The target is subunit IIA of a PTS lactose/cellobiose transporter from Eubacteriales. The site is a largely helical surface with an adjoining loop, and the binder is a 63-residue minibinder that lays two helices against it.

Target: MAELLYCDDDEIVQVAMQIIIESGEARKSIAQALDFIAVFDFENARLQISEANQHICKAHNAQTARMQAEISQANPFTPSILFNHAQDTLMTVMSEIHLTEKHLTVFENFYKLLPAKEEK

Starting binder: DEFNPDEYLRDLSDLFEEAQEKFKEAVEEVKKKGKKGLKELERAGRVLEWVRRTLMRAIVVLF

In silico complex, binder last:
């Protein structure tokens, strides 16, 4: 990760791909969290949301490190369509995590209002 | 570590301030160098706009 602070053109693509990959891993964890919510397993849903947040943490750190490098460099600035796509993906997944957290809250509150249930 | 929206927004805000300072420096270089400094001013302006857009998008997504 630290090696990505000094990017050339190939490194811009590598950082963009890292952001996309970490965002995809976060989406997998989101899907699992929603599956756990569907069966009222809120403890495991929280664990999956935590996993998604860890992936997004890695992605946003890669984004900000690349942006810092661009601010500090005197080299020509060339917009990267791939990097813009990576940023869009990251922002989309951040919104998906937030929505998933809201789903957990709503369904957990409803679950607490239900009568006690016998195990099968 | 886990994603922290407040930390992320602070990081982007710090980058925005730094990009603003780089832009101000580029303006001063144009005053000293004339037309020779215009490429640096254009670059600093493009980077500043990129950072501004990223910060604004993050604010919209997180709030």
């Amino acid at each position: 990760m630290a090696e990505l602070l000094y990017c050339d053109d190939d490194e811009i693509v590598q950082v963009a791909m890292q952001i996309i990959i970490e965002s995809g891993e976060a989406r997998k964890s989101i899907a699992q969290a929603l599956d756990f919510i569907a069966v009222f397993d809120f403890e495991n849903a929280r664990l999956q949301i935590s996993e998604a947040n860890q992936h997004i943490c890695k992605a946003h750190n890669a984004q900000t490190a690349r942006m810092q490098a661009e601010i500090s460099q005197a080299n020509p600035f060339t917009p990267s369509i791939l990097f813009n796509h990576a940023q869009d993906t990251l922002m989309t997944v951040m919104s998906e995590i937030h929505l998933t957290e809201k789903h957990l809250t709503v369904f957990e509150n409803f679950y607490k209002l239900l009568p006690a249930k016998e195990e099968k | 570590d886990e994603f922290n929206p407040d930390e992320y927004l602070r990081d982007l805000s710090d980058l925005f301030e730094e990009a603003q300072e780089k832009f101000k420096e580029a303006v001063e270089e144009v005053k000293k160098k004339g037309k020779k400094g215009l490429k640096e001013l254009e670059r600093a302006g493009r980077v500043l706009e990129w950072v501004r857009r990223t910060l604004m998008r993050a604010i919209v997504v997180l709030f």

All structures and binding outcomes here come from computation, and none has been measured. Each step is compared with the parent, the best design so far. Replaced residues always belong to the binder, and the residues they contact belong to the target. In the binder, positions 2 to 24 lie in the first helix and 40 to 62 in the second.

Q: What follows from changing aspartate 1 to asparagine, leucine 12 to methionine, leucine 15 to tyrosine and arginine 43 to tryptophan? Asp1 and Leu12 only graze the target, while Leu15 packs on Thr64, Met67, Gln68 and Ile71. Arg43 forms a salt bridge with Glu70 and hydrogen bonds to the backbone of Glu70, Gln73 and Asn75.

A: The set is predicted to be strongly deleterious, and the binder cannot be placed reliably. Tryptophan lacks arginine's charge and multiple hydrogen-bond donors, a plausible cause, though the other replacements may contribute.

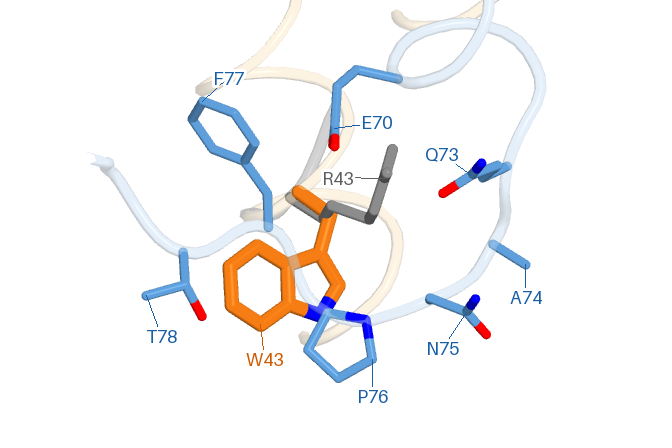
Arginine 43 to tryptophan, overlaid on the parent's pose near target Glu70 and Gln73 to Thr78, with the old side chain gray, the new one orange and target residues blue. These views use one predicted model apiece and draw its polar contacts as dashes; the text follows the consensus of the predictions, so the two can differ.

Q: How do glutamate 18 to tyrosine and alanine 58 to lysine fare? Glu18 hydrogen bonds to Gln68 and touches Ile71; Ala58 rests on Met91.

A: The variant is inferior by the score. Tyr18 packs on Gln68, Ile71 and Ser72 without the hydrogen bond, and Lys58 reaches Met91 and Met94. Binder Tyr8 also loses its bond to target Gln63. Extra packing may not repay lost bonds and a charge beside methionines.

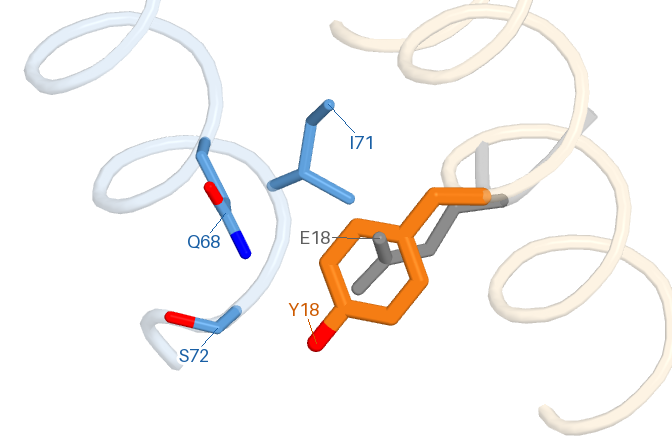
Glutamate 18 to tyrosine, with target Gln68, Ile71 and Ser72.

Q: What about glutamate 2 to lysine, tyrosine 8 to serine, glutamate 18 to arginine and threonine 54 to glutamine? Glu2, Tyr8, Glu18 and Thr54 hydrogen bond to Ser50, Gln63, Gln68 and Gln87, respectively. Tyr8 also packs against His60, Thr64, Met91 and Met94.

A: Together they are predicted to be deleterious. Arg18 and Gln54 keep their bonds, but Lys2 leaves Ser50, and Ser8 only bonds to His60. Losing the ring's broad packing is a likely cost.

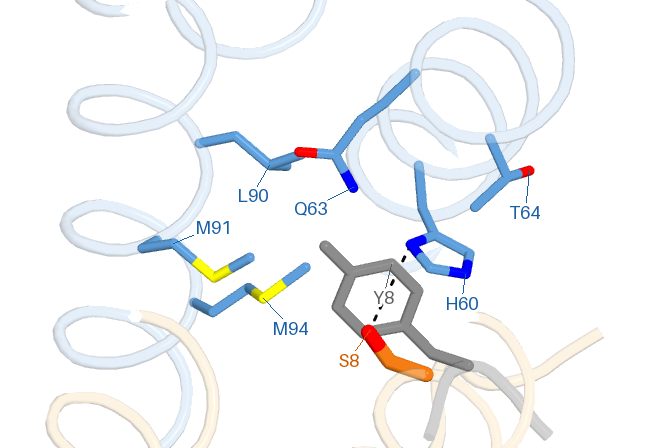
Tyrosine 8 to serine, with target His60, Gln63, Met91 and Met94.

Q: What comes of asparagine 4 to serine and proline 5 to lysine? Neither original residue contacts the target consistently.

A: The pair is superior by the score and becomes the parent. Ser4 brushes Met94, and Lys5 brushes Met94 and His98, while binder Thr54 loses its bond to Gln87. Such light contacts hardly explain the gain; removing proline may let the start of the helix settle differently.

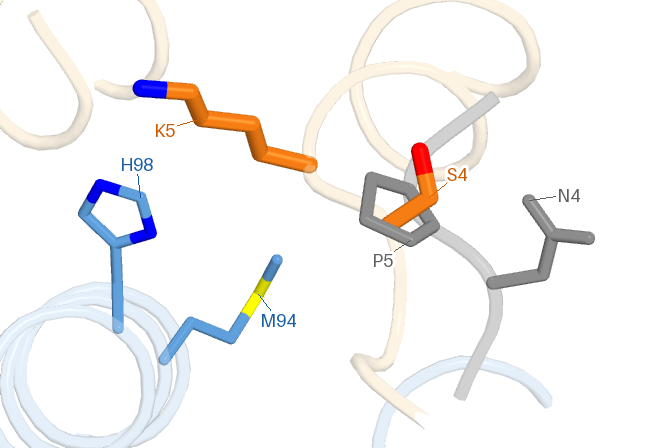
Proline 5 to lysine and asparagine 4 to serine, with target Met94 and His98.

Q: How does the design respond to glutamate 2 to lysine and alanine 58 to methionine? Glu2 now skims Asn53, His98 and Glu101, and Ala58 sits on Met91.

A: The effect is predicted to be neutral, so the parent stays. Lys2 makes no lasting contact, and Met58 adds Met94. Binder Thr54 regains its bond to Gln87 while Tyr8 loses its bond to Gln63, so gains and losses may cancel.

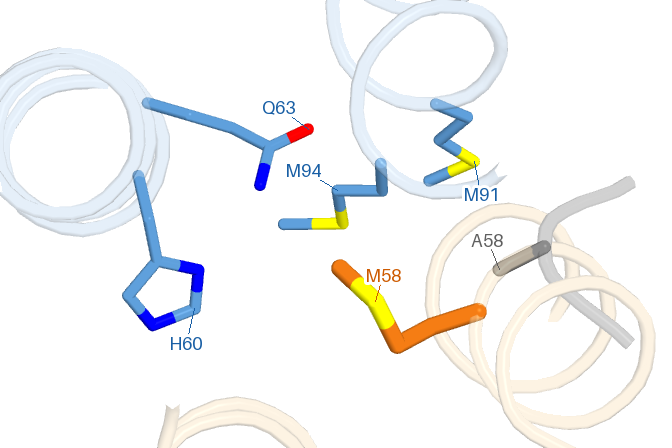
Alanine 58 to methionine, with target His60, Gln63, Met91 and Met94.

Q: What happens with phenylalanine 3 to threonine, tyrosine 8 to serine, tryptophan 50 to isoleucine and valine 61 to serine? Phe3 packs on Asn53, Ile56 and Met94, Tyr8 spans His60 to Met94, and Val61 touches Met91. Trp50 lies against Met67, Glu70, Phe77 and Phe83 and bonds to Asn84.

A: By the score this variant is far inferior, and no trustworthy pose emerges. Removing three aromatic rings at once probably strips away too much nonpolar surface.

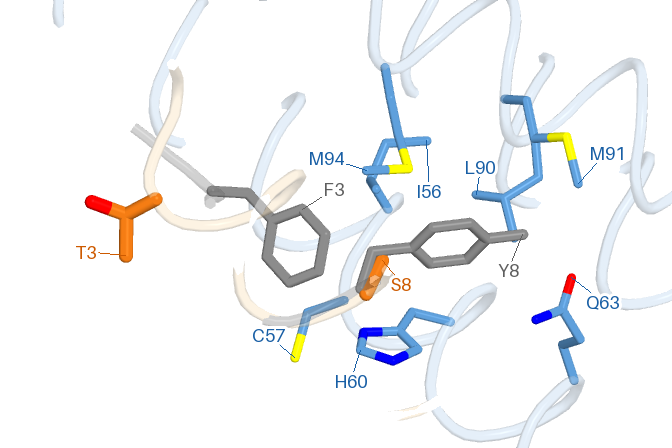
Tyrosine 8 to serine and phenylalanine 3 to threonine, overlaid on the parent's pose near target Ile56, His60, Gln63 and Met94.

Q: What is the effect of phenylalanine 3 to tryptophan and leucine 15 to tyrosine? Phe3 contacts Asn53, Ile56 and Met94, and Leu15 sits among Thr64, Met67, Gln68 and Ile71.

A: The prediction is strongly deleterious. Trp3 only grazes Asn53 and His60. Tyr15 keeps leucine's partners, but nearby binder Ala19 loses Ile71, suggesting that the ring props the helix away. Either enlargement could be responsible.

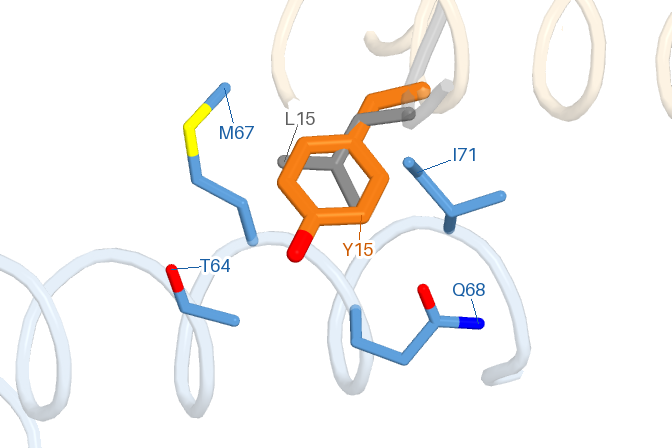
Leucine 15 to tyrosine, with target Thr64, Met67, Gln68 and Ile71.

Q: What results from glutamate 2 to alanine, phenylalanine 3 to asparagine, tyrosine 8 to methionine and aspartate 11 to serine? Glu2 touches lightly, Phe3 and Tyr8 share Met94, Tyr8 bonds to Gln63, and Asp11 bonds to and packs on His60.

A: This combination is inferior by the score. Ala2 and Asn3 have no stable partners. Met8 and Ser11 both bond to His60, but Met8 gives up Gln63, Leu90, Met91 and Met94, which likely leaves that nonpolar patch poorly covered.

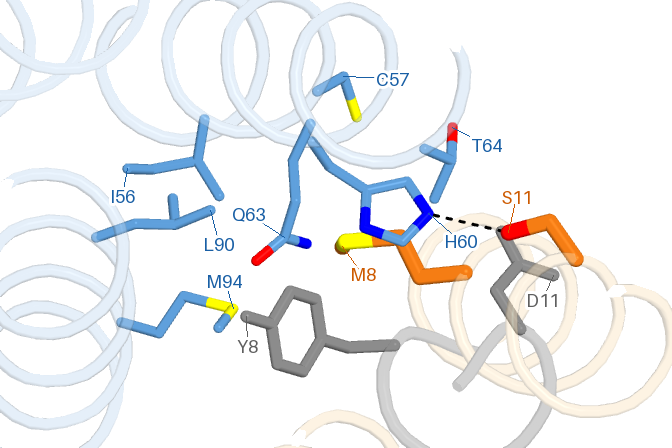
Tyrosine 8 to methionine and aspartate 11 to serine, with target Ile56, His60, Gln63 and Met94.

Q: And lysine 5 to leucine, tyrosine 8 to methionine, glutamate 40 to valine and threonine 54 to histidine? Lys5 brushes Met94 and His98, Tyr8 bonds to Gln63 amid its packing, Glu40 has no regular partner, and Thr54 touches Met67.

A: These are predicted to be strongly deleterious. Leu5 packs on Met94, Val40 stays unengaged, and Met8 keeps most of the packing but loses Gln63. His54 bonds to Asn84 and Gln87, while binder Arg57 loses Gln87. The new bonds may simply displace better ones.

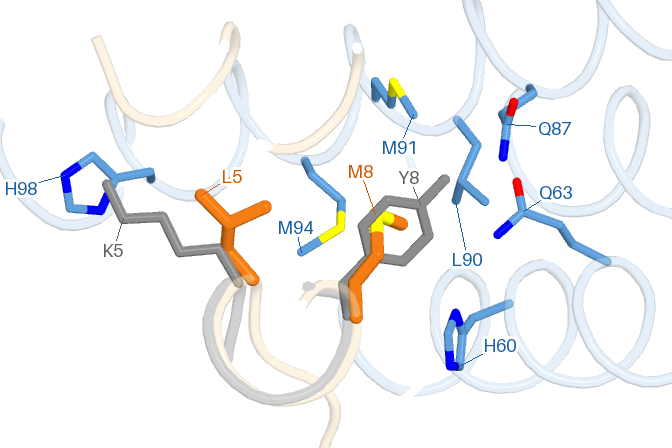
Tyrosine 8 to methionine and lysine 5 to leucine, with target His60, Gln63, Met91, Met94 and His98.

Q: How do lysine 22 to threonine and alanine 58 to proline compare with the parent? Lys22 skims Ile71 and Ser72; Ala58 contacts Met91.

A: They are far inferior by the score. Thr22 still skims Ile71 and Pro58 still meets Met91, though binder Tyr8 and Leu12 lose some packing. Proline lacks the backbone NH that a helix needs, so distortion of the second helix is a reasonable suspect.

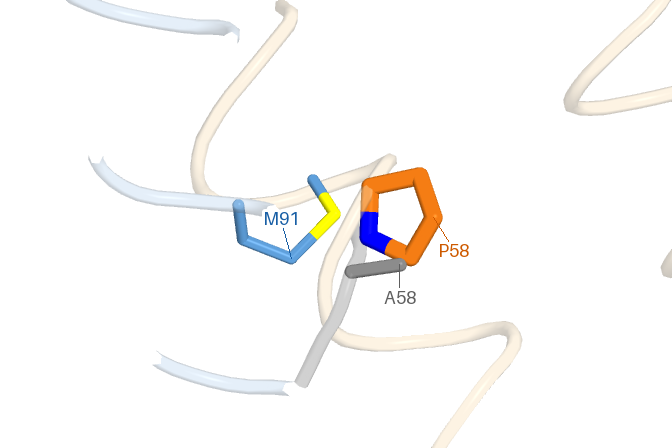
Alanine 58 to proline, with target Met91.

Q: What do arginine 57 to tyrosine and valine 61 to leucine do? Both originals pack on Met91, and Arg57 also bonds to Gln87 and forms a salt bridge with Asp88.

A: A strongly deleterious effect is predicted. Both new residues keep Met91, but Tyr57 merely packs on Asp88. Binder Arg53 picks up a salt bridge to Asp88, apparently without making up for the lost polar contacts.

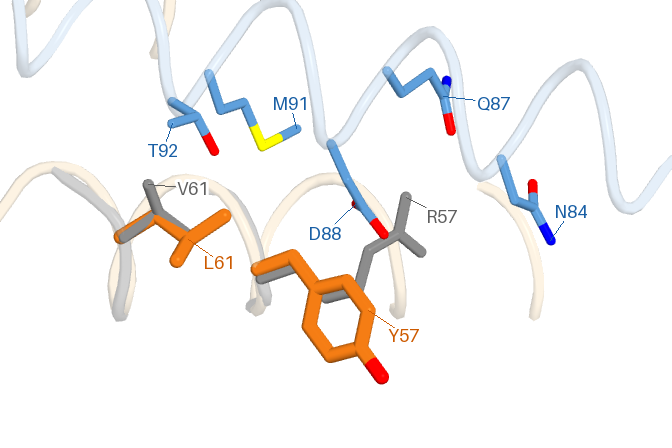
Arginine 57 to tyrosine and valine 61 to leucine, with target Gln87, Asp88 and Met91.

Q: Where do arginine 43 to tyrosine and arginine 57 to glutamine lead? These arginines pair with Glu70 and Asp88, respectively, and Arg43 also grips the target loop's backbone.

A: The result is inferior by the score. Tyr43 hydrogen bonds to Glu70 and the Asn75 backbone, while Gln57 retains only Met91. Both salt bridges are gone, and neutral side chains probably suit these acidic partners less well.

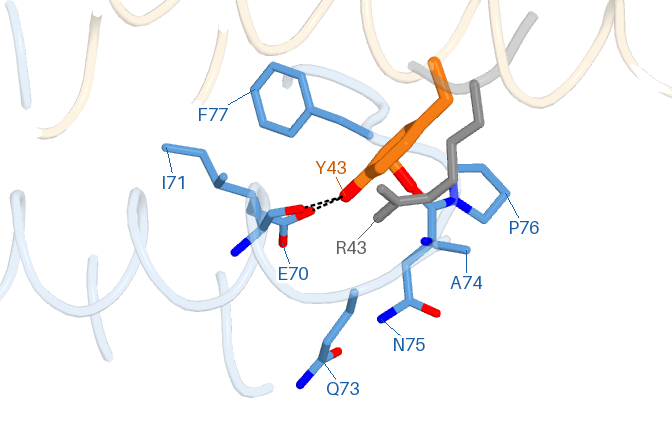
Arginine 43 to tyrosine, with target Glu70 and Gln73 to Phe77.

Q: What follows from glutamate 2 to methionine, glutamate 18 to glutamine, alanine 19 to valine and arginine 43 to asparagine? Glu2 is a marginal contact, Glu18 bonds to Gln68, Ala19 touches Ile71, and Arg43 ties Glu70 to the loop.

A: The group is predicted to be strongly deleterious. Met2 packs on Asn53, and Gln18 and Val19 keep their partners. Asn43 bonds to the backbone of Asn75 and Phe77 but loses Glu70. Its shorter, uncharged side chain is the likeliest cause.

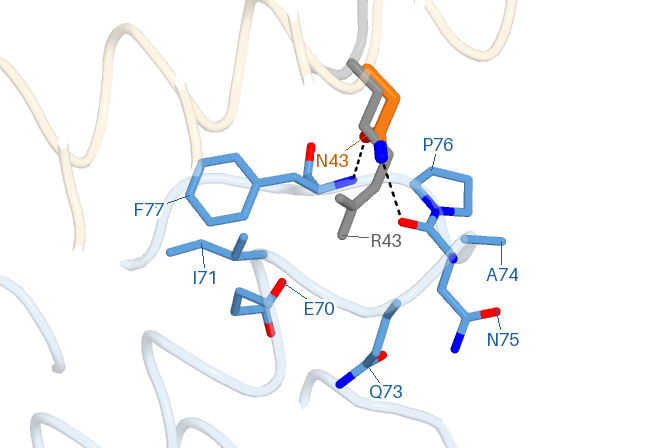
Arginine 43 to asparagine, with target Glu70, Asn75, Pro76 and Phe77.

Q: What about aspartate 1 to serine, glutamate 18 to glutamine, lysine 24 to arginine and valine 61 to isoleucine? Asp1 grazes Asn53 and Glu101, Glu18 bonds to Gln68, Lys24 has no regular partner, and Val61 rests on Met91.

A: This set is predicted to be beneficial, and all four replacements pass into the new parent. Ser1 makes a backbone hydrogen bond with Glu101, Gln18 keeps Gln68 and adds Ile71, and Arg24 stays unengaged. Ile61 adds packing on Asp88 and a backbone bond with Ser95. Less negative charge near Glu101 and slightly fuller packing may both help.

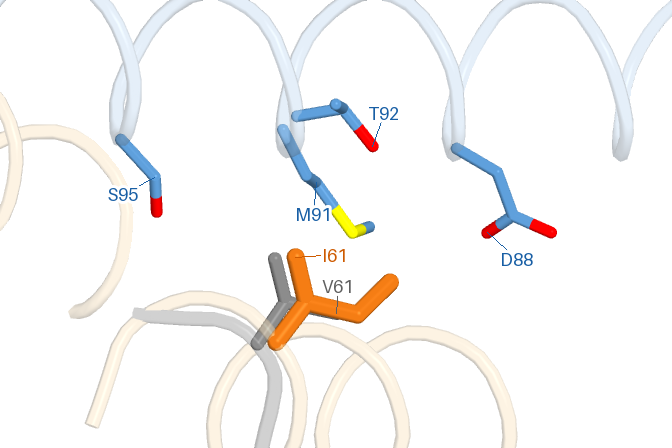
Valine 61 to isoleucine, with target Asp88, Met91, Thr92 and Ser95.

Q: How do isoleucine 61 to valine and leucine 62 to phenylalanine fare? Both originals touch Met91, and Ile61 also contacts Asp88 and Ser95.

A: The score is essentially unchanged, and the parent is kept. Val61 holds only Met91, while Phe62 covers Met91 and Met94. One position may recover what the other gives up.

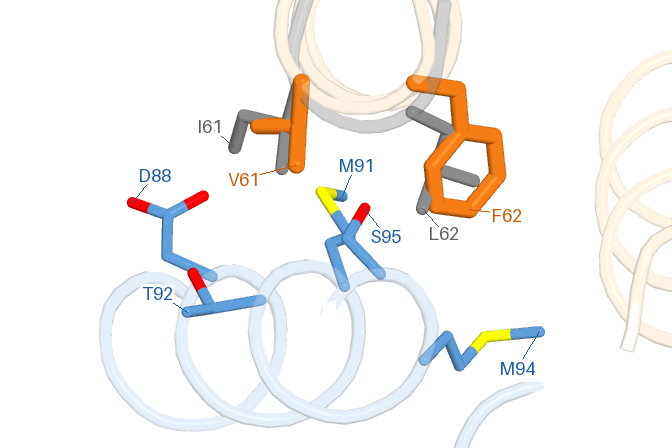
Isoleucine 61 to valine and leucine 62 to phenylalanine, with target Asp88, Met91, Met94 and Ser95.

Q: What happens with tyrosine 8 to threonine and arginine 57 to histidine? Tyr8 covers His60, Leu90, Met91 and Met94 and bonds to Gln63; Arg57 engages Gln87 and Asp88.

A: The pair is predicted to be deleterious. Thr8 reaches only His60 and Met94. His57 hydrogen bonds to Asp88, whose salt bridge passes to binder Arg53. Both new side chains seem too short to span the original partners.

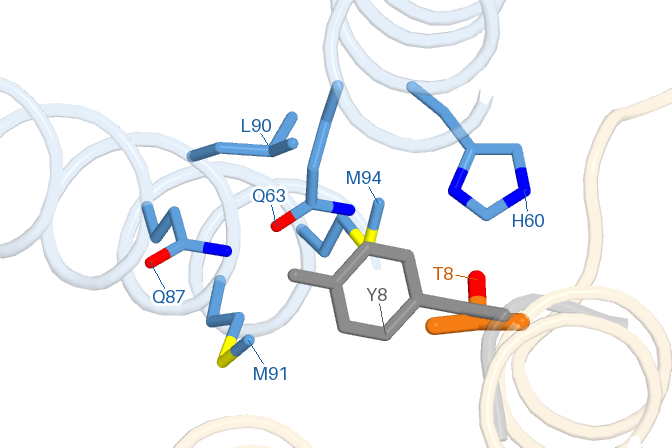
Tyrosine 8 to threonine, with target His60, Gln63, Leu90, Met91 and Met94.

Q: What comes of glutamine 18 to valine, lysine 22 to tryptophan, tryptophan 50 to isoleucine and valine 51 to phenylalanine? Gln18 bonds to Gln68, and Lys22 skims Ile71 and Ser72. Trp50 lies against Met67, Glu70, Phe77 and Phe83, and Val51 against Met67 and Ile71.

A: The variant is far inferior by the score and has no dependable pose. Both variants carrying Ile50 end this way, which suggests that the broad tryptophan ring matters, though neither isolates it. Phe51 may also crowd the interface.

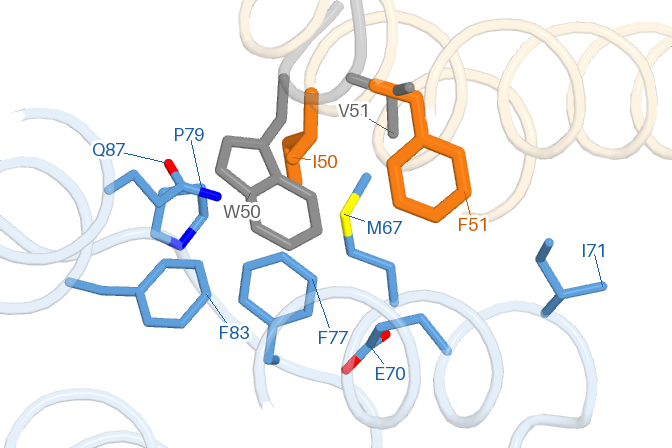
Tryptophan 50 to isoleucine and valine 51 to phenylalanine, overlaid on the parent's pose near target Met67, Ile71, Phe77 and Phe83.

Q: What is the effect of serine 4 to glutamate and alanine 58 to leucine? Ser4 brushes Asn53 and Met94, and Ala58 sits on Met91.

A: The replacements are predicted to be deleterious. Glu4 brushes only Asn53, and Leu58 gains no partner. Binder Lys5 loses Met94 and His98, and Tyr8 loses its Gln63 bond, hinting that the first helix shifts.

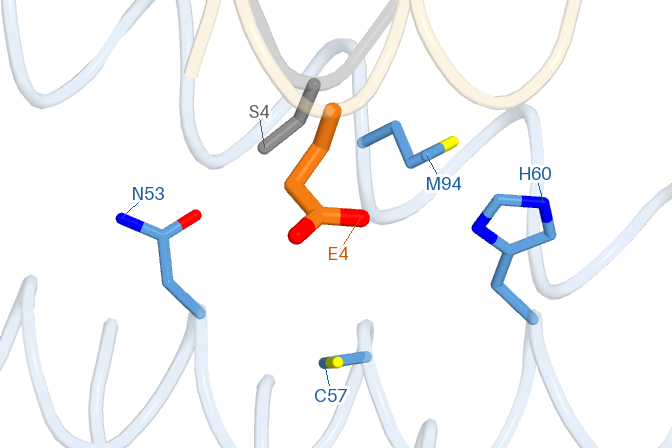
Serine 4 to glutamate, with target Asn53, Cys57, His60 and Met94.

Q: How does the design respond to aspartate 6 to tyrosine and phenylalanine 63 to glutamine? Neither Asp6 nor the terminal Phe63 contacts the target consistently.

A: The pair is superior by the score and is carried forward. Neither new residue engages the target, although binder Glu2 gains a hydrogen bond to His98 and Glu7 leaves His60. Any benefit seems indirect, and the contacts do not account for it.

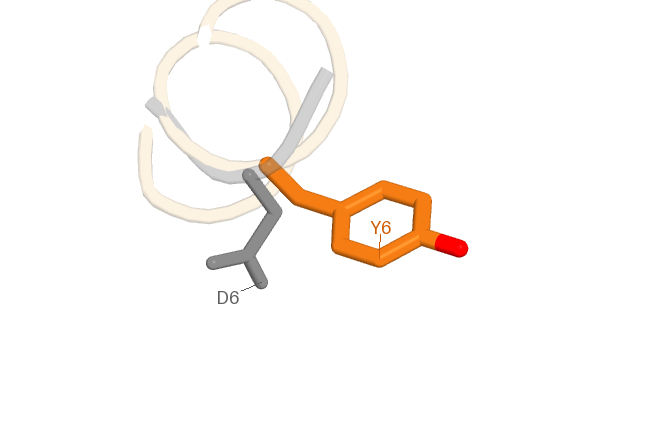
Aspartate 6 to tyrosine, with no target residue near enough to be drawn.

This last variant is the overall best, far superior to the start by the score, with a confidently predicted interface. It carries Ser1, Ser4, Lys5, Tyr6, Gln18, Arg24, Ile61 and Gln63.

Final binder: SEFSKYEYLRDLSDLFEQAQEKFREAVEEVKKKGKKGLKELERAGRVLEWVRRTLMRAIVILQ

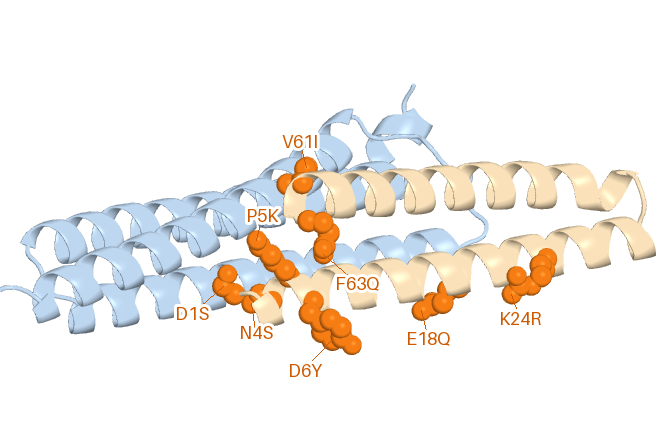
The final complex, with the target pale blue, the binder pale orange and side chains that differ from the start as orange spheres.

Because every step combines replacements, advice on single positions is inference. The predictions favor a nonpolar core framed by polar contacts. Binder position 8 suits tyrosine, which covers target His60, Leu90, Met91 and Met94 while bonding to Gln63. Position 50 suits tryptophan against target Phe77 and Phe83. Binder Leu15, Ala19, Val47 and Val51 supply modest aliphatic packing around target Met67 and Ile71, as Ala58, Ile61 and Leu62 do around Met91. Long, positive arginines are favored at binder positions 43 and 57, facing target Glu70 and Asp88, along with a hydrogen-bonding residue such as glutamine at 18, facing Gln68.

The predictions disfavor variants that remove the binder's rings at 8 or 50, replace either arginine, add rings at 15 or 51, or put proline at 58. They favor keeping that core and making changes at its margins, especially near the ends of the chain.